Client: The target is a bacterial ParB/Sulfiredoxin domain-containing protein: MKTSTKKNNQTKDSIWMKEPEDHDFPAAQDYLELLFEPDEAKKMVEKLKTAPTITKKSKDILRASKLALLPETNIHVKENLKKVQKNKKLSPILLVRGQHELIIADGYHRLCCSYYLTEDLEVPCRLI

The starting minibinder is: SEEEIVREFRQRALEVIRTGSEEDYEFLRRDLEAAAEDPGFSPSVRELLRRVLRALERAWGRRQ

Consultant: All structures and binding effects here are computed predictions, not measurements.

Client: How would binding shift if the binder took on Leu14 to Met, Ile17 to His and Ala55 to Gly?

Consultant: It would likely weaken, so the starting design remains the incumbent. Leu14 and Ile17 pack against the target's Tyr31, and Leu14 and Ala55 against its Leu34. The variant has no reliable placement, perhaps because these hydrophobic contacts suffer.

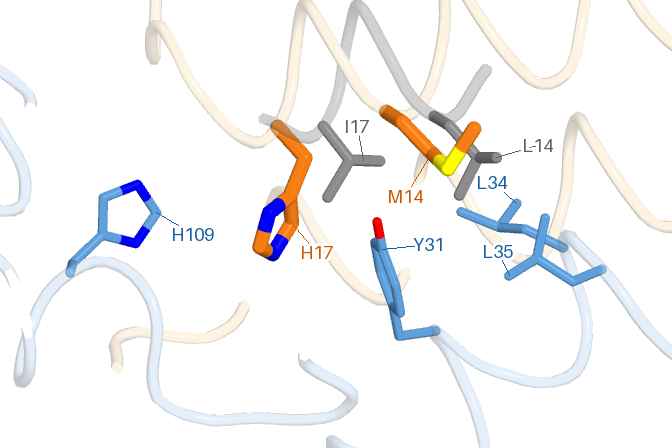
Leu14 to Met and Ile17 to His by target Tyr31 and Leu34, with old side chains gray, new ones orange and target residues blue. Here and below, any dashes link polar atoms that lie close in one sampled model; the text follows the consensus of the predictions, so the two can differ.

Client: Up, down or flat for Arg18 to Asn, Ser21 to Thr and Arg62 to Asp?

Consultant: Sharply up, as predicted, making this the incumbent. Asn18 keeps the hydrogen bond to target Tyr31, trades Leu67 for packing on Tyr31 and Tyr108, and adds a backbone hydrogen bond to His109. That may outweigh Asp62 giving up a salt bridge to target Asp30, though nothing is isolated. Position 21 makes no lasting contact.

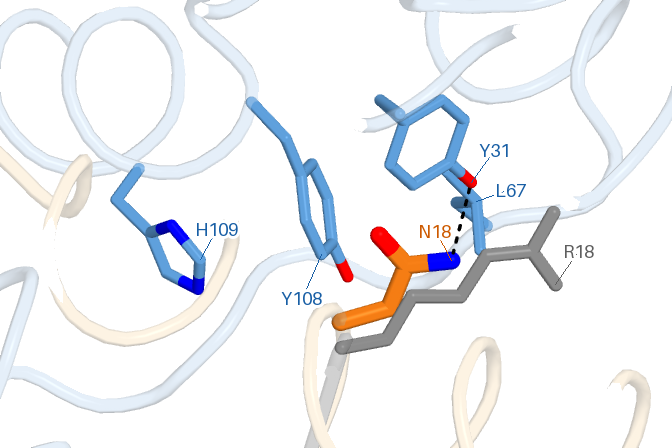
Arg18 to Asn with target Tyr31, Leu67, Tyr108 and His109.

Client: Tell me what Thr19 to Ser, Arg58 to Leu and Asp62 to Gln do to affinity.

Consultant: They lower predicted affinity. Leu58 still lies against target Asp30 but cannot form arginine's salt bridges to Asp30 and Glu33, a plausible cause. Gln62 keeps its contact with target Ala27, and Ser19 remains peripheral.

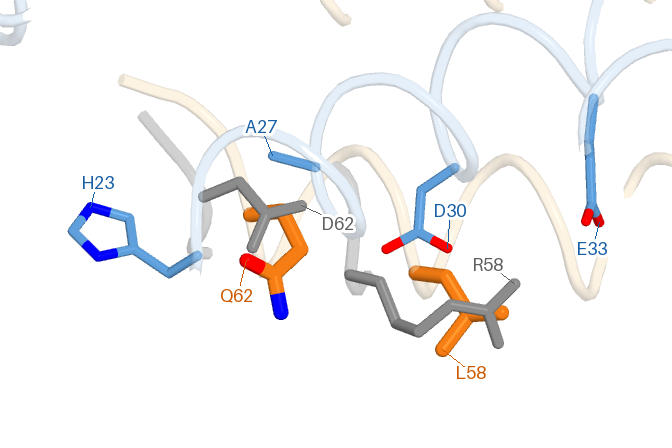
Asp62 to Gln and Arg58 to Leu near target Ala27, Asp30 and Glu33.

Client: How would binding respond to Arg10 to Gln, Ala13 to Leu and Gln64 to Glu?

Consultant: It would likely weaken greatly. Glu64 exchanges hydrogen bonds to target His23 and Asn80 for a salt bridge to Lys83. Leu13 still meets target Leu34, but binder Ala55 no longer does, perhaps crowded away. Gln10 only grazes the target.

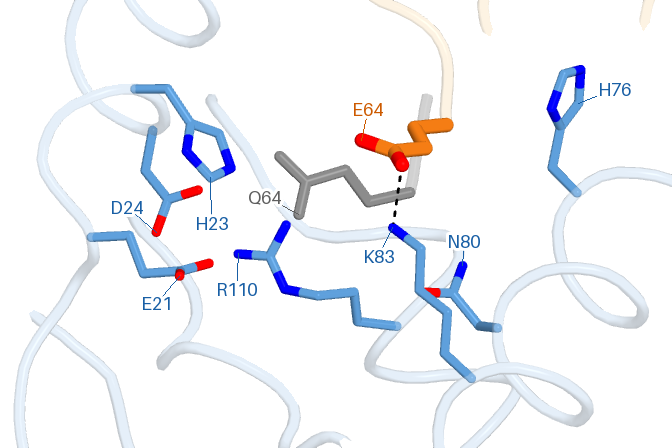
Gln64 to Glu near target His23, Asn80 and Lys83.

Client: Up, down or flat for Asn18 to Gln, Arg51 to Tyr and Arg58 to Tyr?

Consultant: Far down in the prediction, with no dependable binding position. Tyr58 lacks the charge for target Asp30 and Glu33, and the longer Gln18 may fit poorly by target Tyr31. Arg51 has little contact to lose.

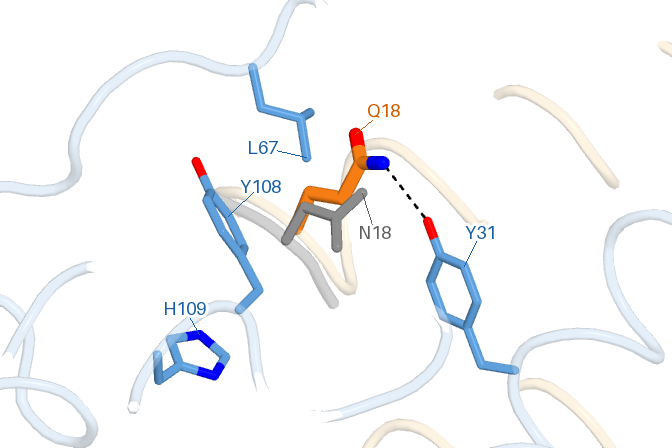
Asn18 to Gln beside target Tyr31, Tyr108 and His109.

Client: What does Gln64 to Asp do to affinity?

Consultant: It leaves predicted affinity about unchanged, so the incumbent stays. Asp64 loses the hydrogen bonds to target His23 and Asn80, only brushing Asn80 and Lys83, which suggests those bonds contribute little.

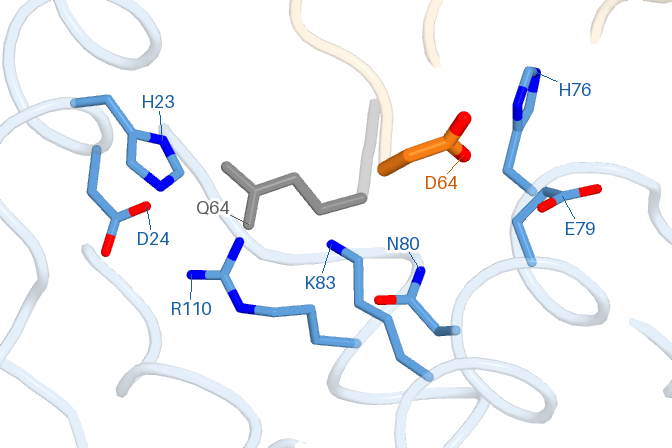
Gln64 to Asp near target His23, Asn80 and Lys83.

Client: How would binding shift with Gln64 to Arg?

Consultant: It would probably strengthen, and Arg64 is carried forward. The backbone hydrogen bond to target Asn80 persists, the His23 bond goes, and binder Asp62 settles against target Asp30. Positive charge may suit this acidic neighbourhood, though the contacts don't clearly explain the gain.

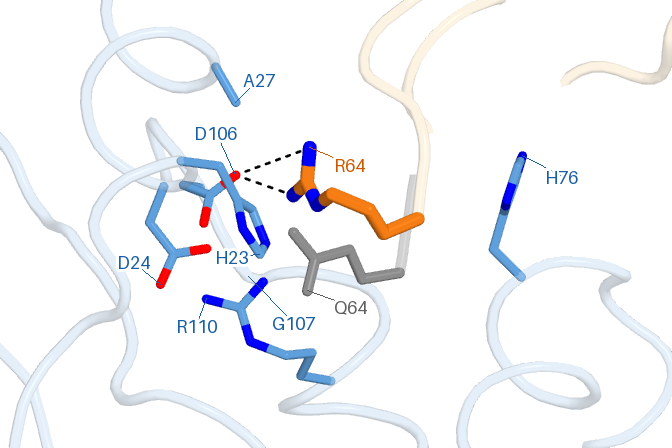
Gln64 to Arg near target His23, Asp24 and Asp106.

Client: Up, down or flat for Ile17 to Val?

Consultant: Up, by prediction, and Val17 joins the incumbent. Both side chains, on the first helix, pack against target Tyr31. Valine is a carbon smaller and may fit the ring more comfortably, but the contacts show no difference.

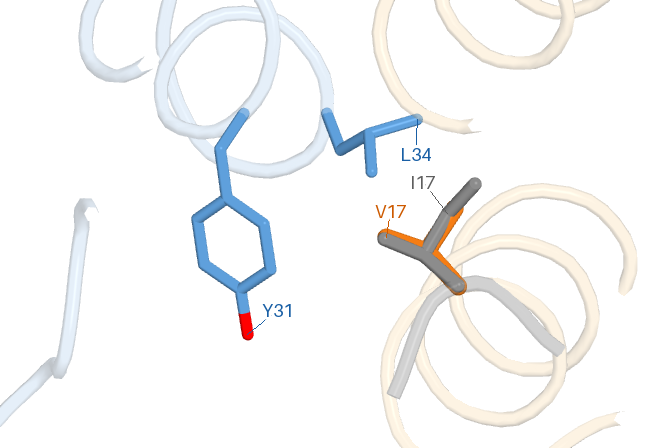
Ile17 to Val beside target Tyr31 and Leu34.

Client: Tell me what Asp62 to Ala does to affinity.

Consultant: It lowers it in the prediction. Alanine, on the third helix, keeps target Ala27 but loses the packing on Asp30. Removing the like charges brings no net benefit, so that packing may matter more than the repulsion.

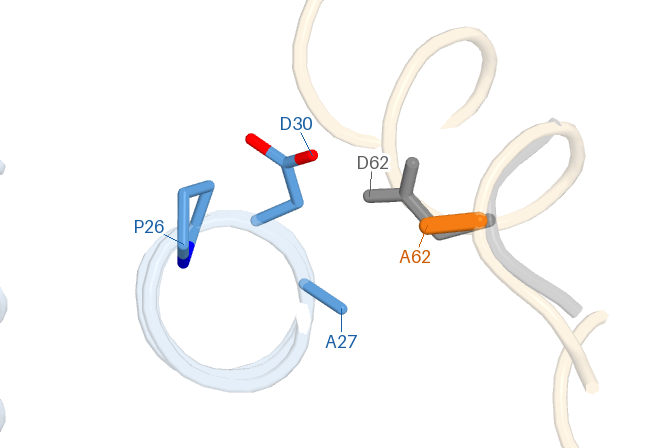
Asp62 to Ala near target Pro26, Ala27 and Asp30.

Client: How would binding change with Asn18 to Phe, Asp62 to Glu and Arg63 to Asn?

Consultant: It would likely weaken severely, with no trustworthy docking. Phenylalanine cannot make Asn18's side-chain hydrogen bond to target Tyr31, and Asn63 may fall short of target His76, which arginine hydrogen-bonds. Glu62 retains the negative charge. The blame cannot be divided.

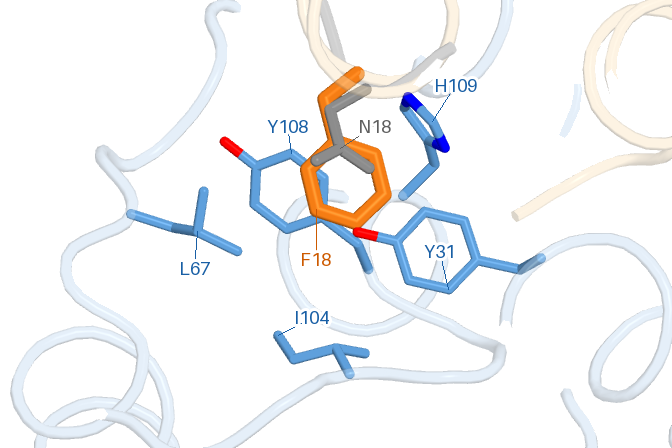
Asn18 to Phe among target Tyr31, Tyr108 and His109.

Client: Up, down or flat for Arg10 to His, Arg58 to Trp and Ala59 to Tyr?

Consultant: Steeply down, as modelled, and the placement is uncertain. The incumbent's Arg10 hydrogen-bonds to the backbone of target Leu34, and Arg58 pairs with Asp30 and Glu33. Both arginines go, and the new rings at 58 and 59 may crowd the target helix.

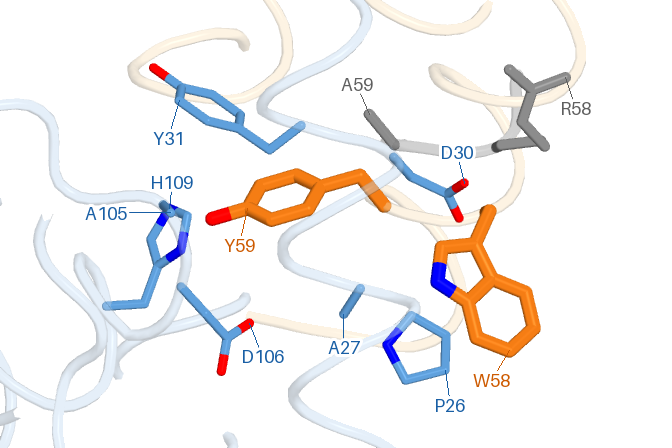
Arg58 to Trp and Ala59 to Tyr near target Asp30 and Tyr31.

Client: What do Asn18 to Gln, Leu56 to Lys and Asp62 to Pro do to affinity?

Consultant: They lower predicted affinity greatly, leaving no convincing complex. Asn18's contacts are again at risk, Lys56 brings charge near hydrophobic target Leu34, and proline may disrupt the end of the binder's helix.

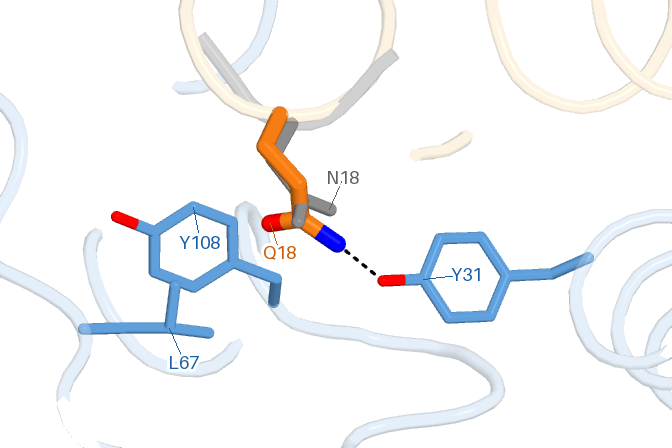
Asn18 to Gln with target Tyr31, Leu67 and Tyr108.

Client: How would binding shift with Thr19 to Asn, Ala55 to Glu and Ala59 to Gly?

Consultant: It would likely weaken a lot. Asn19 trades packing on target Leu70 for a hydrogen bond to Tyr108. Glu55 keeps target Leu34 but puts negative charge beside Glu33, while Gly59 loses light contact with Tyr31 and Leu34. Repulsion and a looser helix could both contribute.

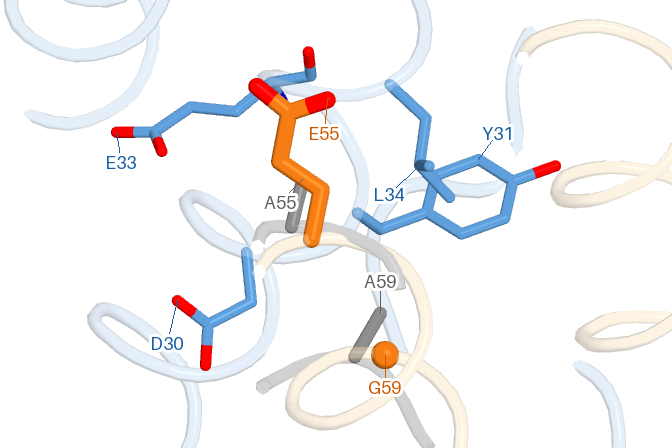
Ala55 to Glu and Ala59 to Gly along target Asp30, Glu33 and Leu34.

Client: Up, down or flat for Arg51 to Ile, Ala59 to Glu and Arg63 to Tyr?

Consultant: The prediction is far down. Ile51 loses a salt bridge to target Glu37, and Tyr63 the hydrogen bond to His76. Glu59 bonds to the backbone of target Tyr31 but crowds Asp30 with like charge, and binder Arg58 lets go of Glu33. Charge mismatch is a plausible cause.

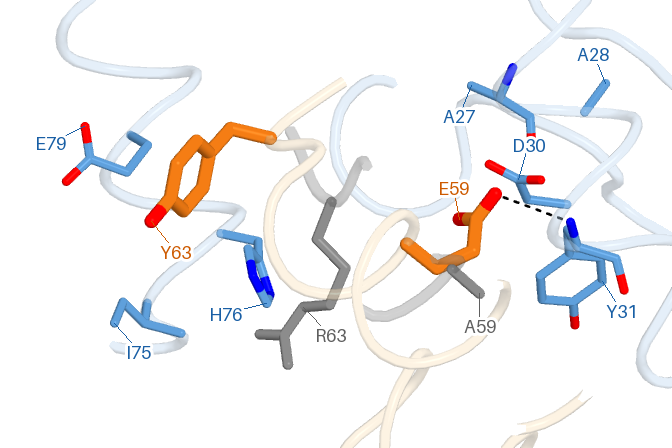
Ala59 to Glu and Arg63 to Tyr near target Asp30, Tyr31 and His76.

Client: Tell me what Arg51 to Tyr, Ala59 to Lys and Asp62 to Met do to affinity.

Consultant: They lower the expected affinity, despite new hydrogen bonds from Tyr51 and Lys59 to the target backbone. Position 51 loses its salt bridge to target Glu37, position 62 its packing on Asp30, and Thr19 its contact with Leu70. These losses may outweigh the gains.

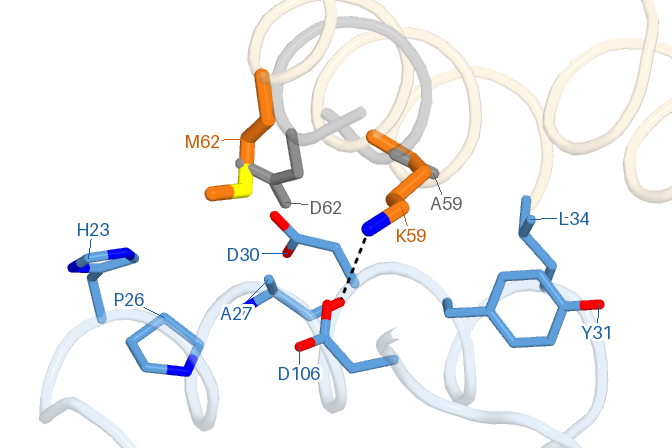
Ala59 to Lys and Asp62 to Met near target Ala27, Asp30 and Tyr31.

Client: How would binding respond to Thr19 to Asp?

Consultant: It would probably not shift much, so the incumbent stands. Either side chain rests on target Leu70, suggesting this loop position tolerates a charge.

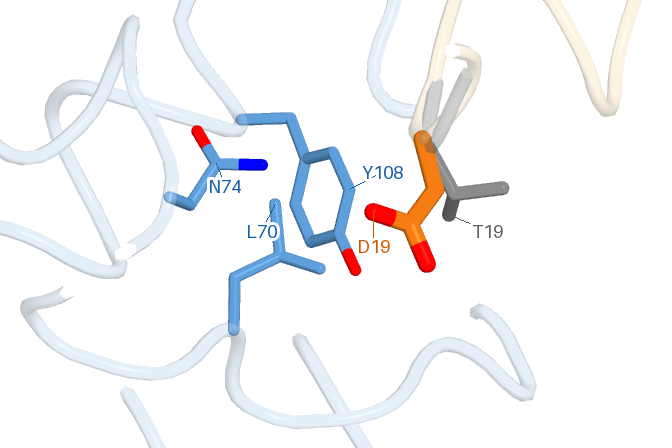
Thr19 to Asp near target Leu70, Asn74 and Tyr108.

Client: Up, down or flat for Leu14 to Val, Thr19 to Asp and Phe41 to Leu?

Consultant: Predicted up, and all three are kept. Val14 holds target Leu34 and Leu35 but releases Tyr31, while binder Ala59 now packs on Leu34, perhaps reflecting a closer fit. Asp19, neutral in effect alone, stays on target Leu70. Position 41 has no stable target contact but could act through the fold.

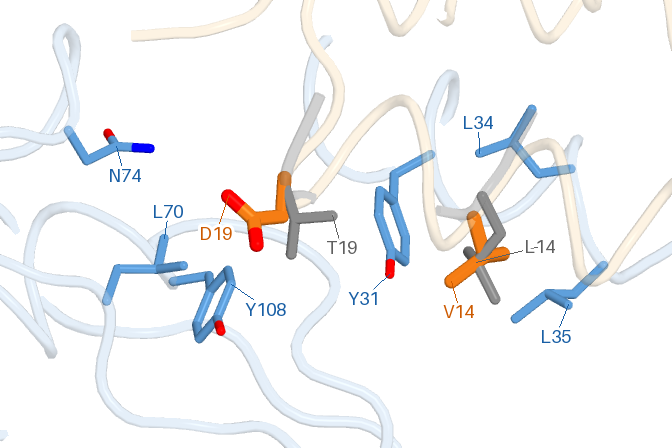
Leu14 to Val and Thr19 to Asp with target Tyr31, Leu34, Leu35 and Leu70.

Client: What do Arg51 to His, Val52 to Ile and Leu56 to Phe do to affinity?

Consultant: They raise predicted affinity and enter the incumbent. His51 abandons the salt bridge to target Glu37, and Ile52 and Phe56 only skim Leu34. The gain may be indirect: binder Val14 now reaches target Tyr31 and Asp19 hydrogen-bonds to Asn74, although Ala55 leaves Leu34.

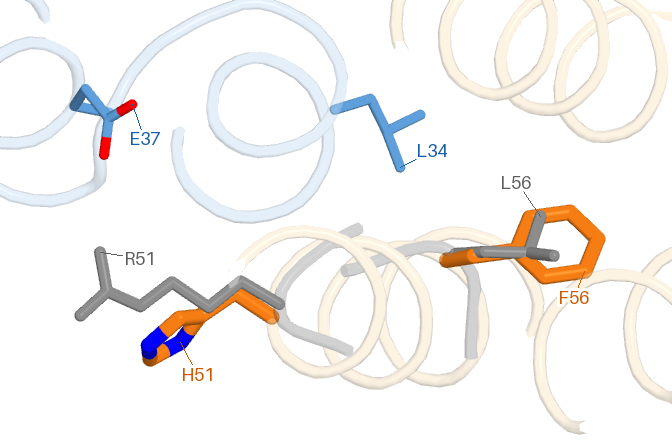
Arg51 to His and Leu56 to Phe near target Leu34 and Glu37.

Client: Which design is best overall?

Consultant: That last variant, predicted to bind far better than the start, with a confidently modelled interface: SEEEIVREFRQRAVEVVNDGTEEDYEFLRRDLEAAAEDPGLSPSVRELLRHILRAFERAWGDRR

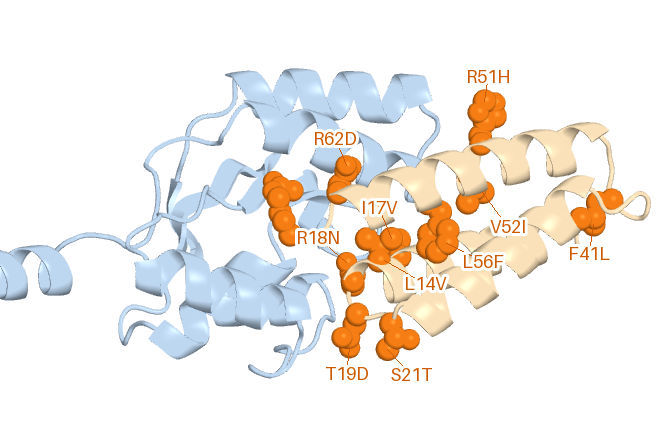
The final complex, with the target pale blue, the binder pale orange and side chains differing from the start as orange spheres.

Client: What does this target want from a binder?

Consultant: The predictions favor compact hydrophobic side chains, here Val14 and Val17, against the target's Tyr31, Leu34 and Leu35, with Arg10 bonding to the Leu34 backbone. They favor Asn18, a short polar residue meeting target Tyr31, Tyr108 and His109.

Arginine suits the acidic and polar surface: Arg58 pairs with target Asp30 and Glu33, Arg63 bonds to His76, and in the final model Arg64 forms salt bridges to Asp24 and Asp106. Charge matching has limits, since Asp62 outperforms alanine beside target Asp30 and the salt bridge from position 51 appears dispensable.

The predictions favor keeping alanine at 55 and 59, avoiding acids or glycine there, and leaving Asn18 and Arg58 in place. Those cautions come from combined substitutions, so each is an inference.